The surface this binder covers is a patchwork of loops and short helices, where lysines and arginines lie alongside leucines and aromatic rings. It belongs to a zonular occludens toxin domain-containing protein from Kingella sp. SNUBH-2017.

The target sequence, possibly one domain of that protein: MISLITGLPGSGKTNLLVHELMTRDDLKNRPLFVDGIPDLKIPTMEIPEGESMMTWHKWAPNGAVFVIGKAQRIFPFRKYGDSPECINELSFHTHKGICIFVITEHPSLIDANLRAFVGEHRHMDKTMLGSIFGFSK

The starting design, a 75-residue minibinder: SDEELYRKLRDENALVYDDNTGQVVAFKDGLYWFAASDGQYTFIVAFPTKEEVLEYLKEIGLEKIYRRAKKVLNQ

Modelled complex:
């Protein structure tokens, strides 16, 4: 399952993620791998040497939880060209019990095929004071 | 509407536009804008200064448009 968390910087996306990881029974005691969230203070497993979130489909243990912060860094929306292999493999990995949290400012910034697998979307409404005049849908 | 504003930013006010990602950096009405559209959903934010829009692009990890915008805005 893909869980999408959206919101502007300072909206509490990381706080929501941590709250979900700490409180949801279906997420407890699972291998946890995180990329793209600096200074996260929860225990995580290391991504294997020579691998990345781009290759998760090749190394992911059954029942793994993945967290991808600033997901537009590695899975941006593209009008042209195919999605990366790891995204195309999502349809073949549903029986592995894998959960992926995708964190981004807005759905328009991320790969369309990744969005198509989203089963849960939480939008964080709070915005940073004074510096950002934004629209989010 | 947000899509109308996006089109103005893209077509009339763009400093940088990436057709493949739908991403735009623009200057309009005294503000520096970042906008993106996938044809269905539109995302628009605005900043009072060029430094702030550049820092935002860097913070959210949009390296390609960040580098292009930095070149244009600092020239």
């Amino acid at each position: 399952m893909i869980s999408l968390i959206t919101g502007l910087p300072g909206s509490g996306k990381t706080n929501l993620l941590v709250h979900e990881l700490m409180t949801r029974d279906d997420l407890k005691n699972r291998p946890l791998f995180v990329d793209g969230i600096p200074d996260l203070k929860i225990p995580t497993m290391e991504i294997p040497e020579g691998e990345s979130m781009m290759t998760w489909h090749k190394w992911a243990p059954n029942g793994a939880v993945f967290v991808i912060g600033k997901a537009q860094r590695i899975f941006p929306f593209r009008k042209y060209g195919d999605s990366p292999e790891c995204i195309n493999e999502l349809s073949f990995h549903t029986h592995k019990g894998i959960c992926i949290f995708v964190i981004t400012e807005h759905p328009s910034l991320i790969d369309a095929n990744l969005r198509a697998f989203v089963g849960e979307h939480r939008h964080m409404d709070k915005t940073m004071l004074g510096s950002i005049f934004g629209f989010s849908k | 509407s947000d899509e109308e504003l996006y089109r103005k930013l893209r077509d009339e006010n763009a400093l940088v536009y990436d057709d493949n990602t739908g991403q735009v950096v623009a200057f309009k009405d005294g503000l520096y804008w970042f906008a993106a559209s996938d044809g269905q959903y539109t995302f628009i934010v605005a900043f009072p200064t060029k430094e702030e829009v550049l820092e935002y692009l860097k913070e959210i990890g949009l390296e390609k448009i960040y580098r292009r915008a930095k070149k244009v805005l600092n020239q």

All structures and outcomes here are computed rather than measured, with each design judged at its predicted interface.

At the start, the binder's loop residues Asp19 and Asn20 meet target Arg78, Lys79 and Tyr80, and its Asp38 forms a salt bridge with target Arg115. Its fourth strand runs along the target's C-terminal stretch, while its second helix reaches target Pro9, Lys70 and Gln72. Each mutant is made from the best binder so far, called the template, and compared with it.

What happens when E59D shortens an acidic side chain in the second helix?

Result: The mutation is predicted to be tolerated, and the template stays. Asp59 keeps the backbone hydrogen bond to target Lys70 but loses contact with target Pro9, suggesting that this contact contributes little.

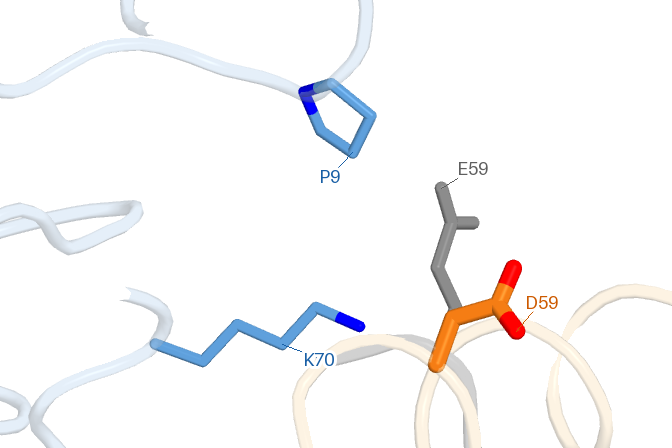
E59D beside target Pro9 and Lys70, with the old side chain gray, the new one orange and target residues blue. These views use one predicted model apiece and draw its polar contacts as dashes; the discussion ignores those that don't recur across predictions.

How does the third strand respond to a larger side chain, A36H?

Result: This is computed to be unfavorable. Ala36 only grazes target Ser108 and Leu109, whereas histidine presses against both and hydrogen-bonds to the serine. However, binder Phe43 loses target Leu109, and binder Asn20 loses its packing against target Arg78. The added bulk may displace more useful contacts than it creates.

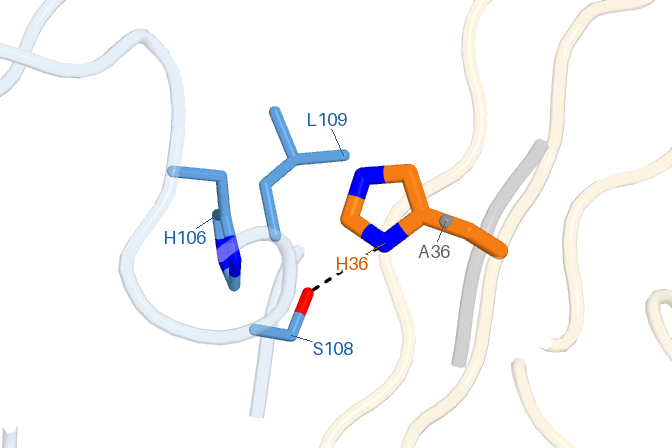
A36H with target His106, Ser108 and Leu109.

What if E59D is paired with the loop mutation L62K?

Result: The pair is predicted to be severely damaging. The binder cannot be placed reliably, so its new contacts are unknown. Since E59D alone is tolerated, suspicion falls on swapping Leu62, which rests against target Gln72, for a charged lysine, or on the combination.

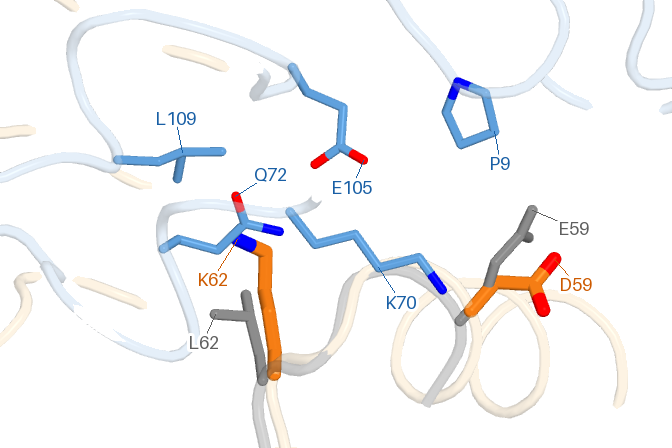
E59D and L62K near target Pro9, Lys70 and Gln72.

Does it matter if Y17H exchanges one ring for another in the first strand?

Result: The change is computed to be neutral and is not kept. Neither ring makes lasting contact with the target.

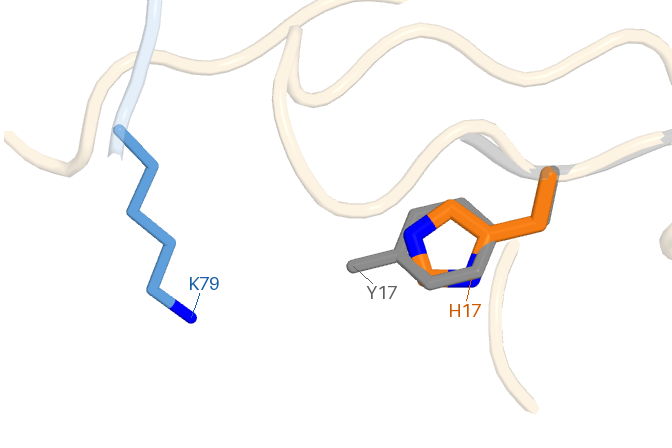
Y17H with target Lys79.

What follows from D2N in the first helix together with I60H in the second?

Result: They are expected to reduce affinity sharply, and no trustworthy complex emerges. In the template, Asp2 only brushes target Phe135 and Lys137, while Ile60 lies against target Glu105 and hydrogen-bonds through its backbone to target Gln72. A polar ring replacing that isoleucine seems the likelier cause, though neither mutation is tested alone.

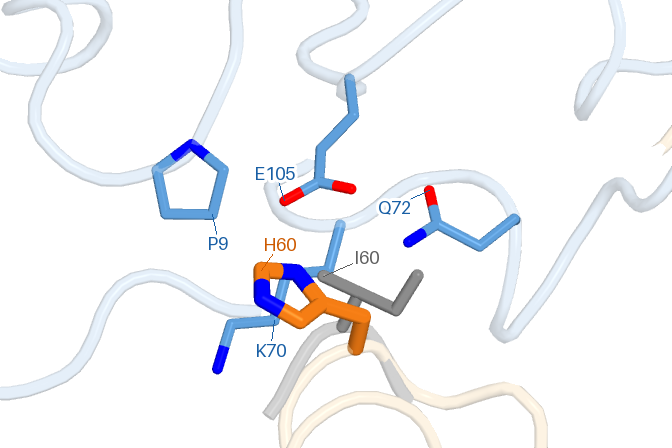
I60H among target Pro9, Lys70, Gln72 and Glu105.

How does a histidine fare in the fourth strand, as F43H?

Result: It is predicted to strengthen binding, and this mutant becomes the template. Phe43 touches target Leu8, His106 and Leu109, and His43 keeps the latter two. A smaller, more polar ring may suit this partly polar patch, although the contacts alone do not explain the gain.

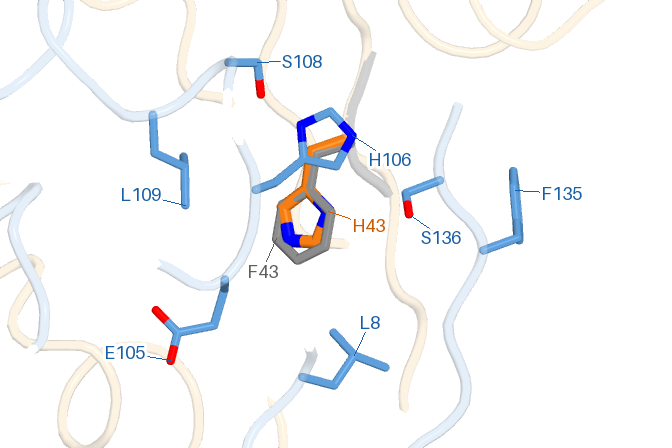
F43H with nearby target residues, including Leu8, His106 and Leu109.

What comes of combining N20D in a loop with I44A in the fourth strand?

Result: The pair is computed to be favorable and is carried forward. Asp20 preserves the asparagine's packing and its hydrogen bonds to the backbone of target Lys79 and Tyr80, while its negative charge adds a salt bridge to target Arg78. Ala44 retains both packing and a backbone hydrogen bond with target Phe135, and binder His43 gains a hydrogen bond to target Ser136. The salt bridge is a plausible contributor, but the two mutations cannot be separated.

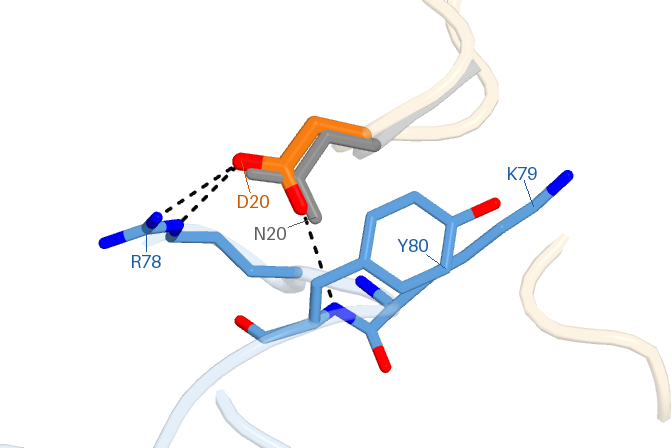
N20D beside target Arg78, Lys79 and Tyr80.

What if two loop residues become histidines, through P48H and L62H?

Result: The mutant is far inferior by the score. Position 48 trades target Ser131 and Phe133 for Ile132, and position 62 loses target Gln72. The binder's fourth strand also sheds contacts. Either mutation could be responsible, though this is another steep decline involving the replacement of Leu62.

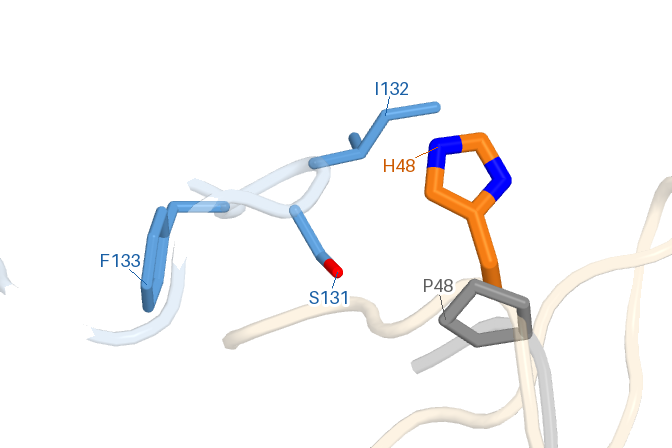
P48H with target Ser131, Ile132 and Phe133.

What does a negative charge do in the second strand, introduced by Q23E?

Result: It is predicted to weaken binding. Both side chains merely skim target Leu109, but binder Asp19 and Asp20 each lose a hydrogen bond to target Lys79, even as contacts appear elsewhere. A charge beside a hydrophobic leucine may be costly.

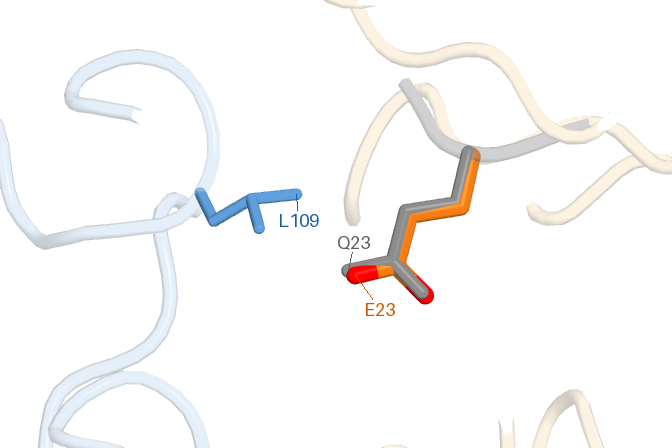
Q23E near target Leu109.

And if E52A removes a charge from the second helix?

Result: Affinity is expected to stay about the same, so the template stands. Glu52 has only a glancing contact with target Ser131, leaving little for alanine to lose. Gains and losses elsewhere appear to balance.

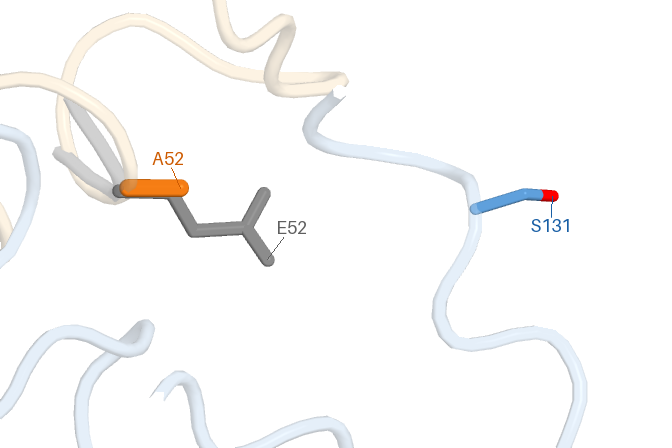
E52A near target Ser131.

How does the fourth strand take a proline, A46P?

Result: The mutation is predicted to be tolerated, but it is not adopted. Ala46 touches target Phe133 and shares a backbone hydrogen bond with it. Proline, which has no backbone amide hydrogen, keeps neither interaction. New contacts from binder Tyr41 to target Ser108 and Arg115 may compensate.

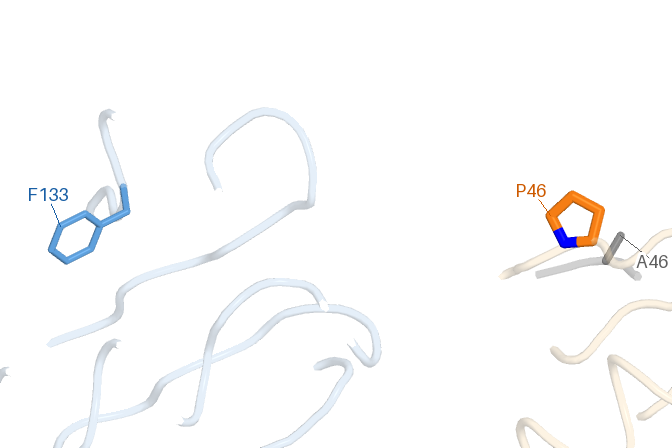
A46P beside target Phe133.

What is the joint effect of L31N in the third strand, V45I in the fourth and V72I in the third helix?

Result: Together they are predicted to be advantageous, and all three enter the template. Positions 31 and 72 make no persistent target contact before or after. Position 45 leaves target Ile132 and only grazes target Leu8. Meanwhile, binder Tyr41 settles against target Pro107, Ser108 and Arg115, and the first helix loses contacts with target Phe135. The gain may reflect a shift in how the binder sits, with no single mutation earning the credit.

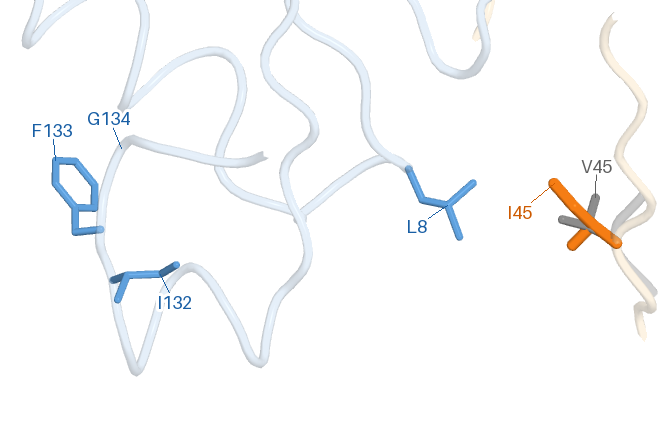
V45I with target Leu8, Ile132, Phe133 and Gly134.

What happens when D19P stiffens a binder loop?

Result: This is expected to reduce affinity. Asp19 forms a salt bridge with target Lys79 and a hydrogen bond with target Tyr80, whereas proline hardly reaches either. Neighboring binder Asp20 also loses its salt bridge and side-chain hydrogen bonds, suggesting that both charge and loop shape matter here.

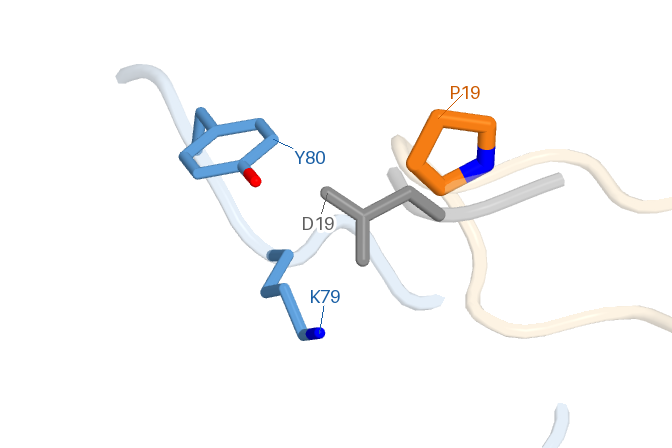
D19P beside target Lys79 and Tyr80.

Does a smaller aromatic residue in the third strand, W33Y, change the picture?

Result: The mutant is level with the template by the score and is set aside. Neither residue steadily engages the target. Binder Asp20 loses its salt bridge to target Arg78, a reason not to regard that bridge as essential.

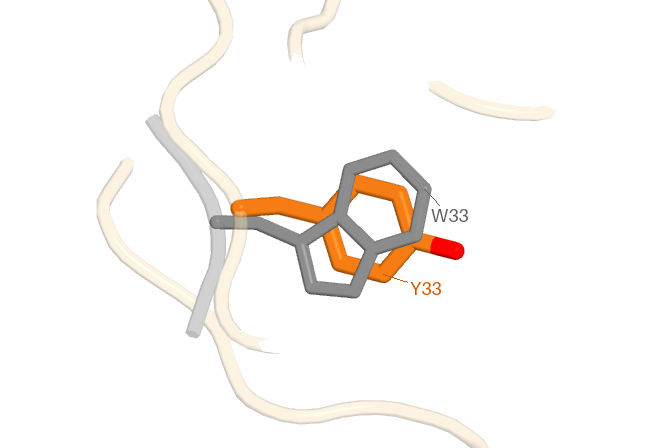
W33Y, with no target residue close enough to be drawn.

What if K8R in the first helix joins W33Y and E52A?

Result: The combination is computed to be neutral, leaving the template unchanged. None of these positions holds a stable target contact in either form, which probably explains the indifference.

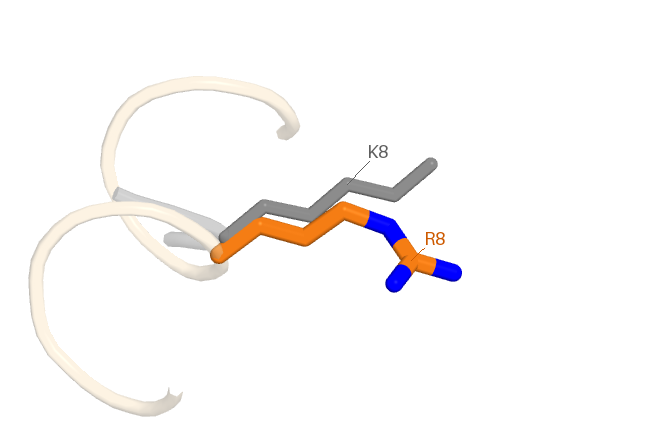
K8R, with no target residue near enough to show.

How do D19E in a loop, F34E in the third strand and I60T in the second helix perform together?

Result: They are predicted to weaken binding greatly, and the binder's placement becomes uncertain. In the template, Asp19 engages target Lys79 and Tyr80, Phe34 covers target Leu109, and Ile60 meets target Gln72 and Glu105. Lengthening the acid, putting a charge against leucine or shrinking the isoleucine could each contribute.

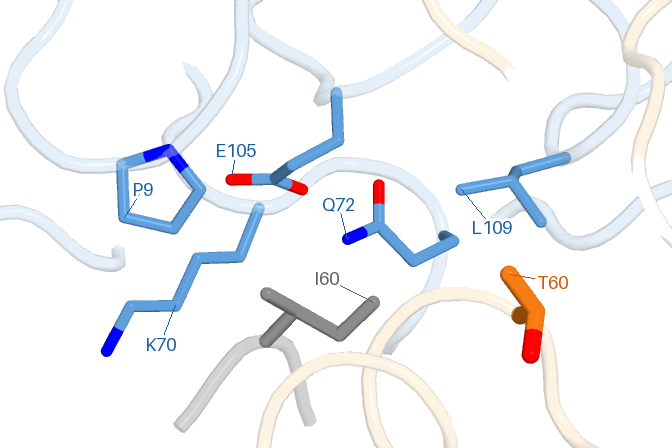
I60T laid onto the template's pose, near target Pro9, Lys70, Gln72 and Glu105.

The best design carries N20D, L31N, F43H, I44A, V45I and V72I. It is far superior to the start by the score, and its interface is predicted with confidence.

Its sequence: SDEELYRKLRDENALVYDDDTGQVVAFKDGNYWFAASDGQYTHAIAFPTKEEVLEYLKEIGLEKIYRRAKKILNQ

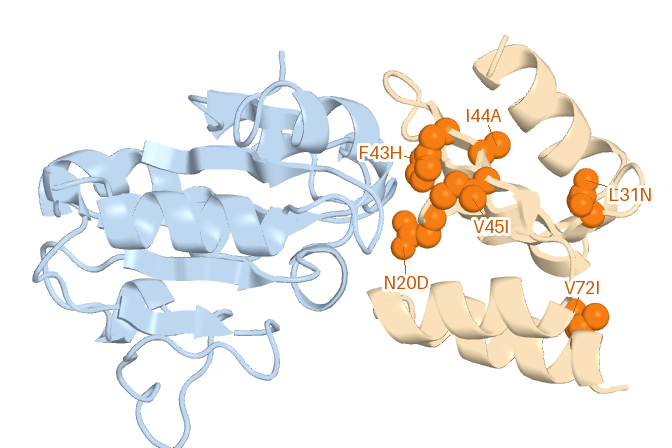
The final complex, with the target pale blue, the binder pale orange and side chains that differ from the start as orange spheres.

The predictions favor short acidic side chains at binder positions 19 and 20, facing target Arg78, Lys79 and Tyr80. Around target His106 to Leu109, they favor rings: binder Phe34, Tyr41 and His43, with the histidine finally hydrogen-bonding to target His106 and Ser108. Binder Asp38 pairs with target Arg115 and binder Tyr56 rests on target Pro9, although these two, like Tyr41, are never mutated. Aliphatic Ile60 and Leu62 appear worth keeping beside target Gln72, while the early pairing with the target's C-terminal stretch seems dispensable.

On the binder, the predictions disfavor proline at 19, glutamate at 23 and a bulky histidine at 36. They also caution against polar or charged replacements at 34, 60 and 62, though that evidence comes only from mutants with several changes.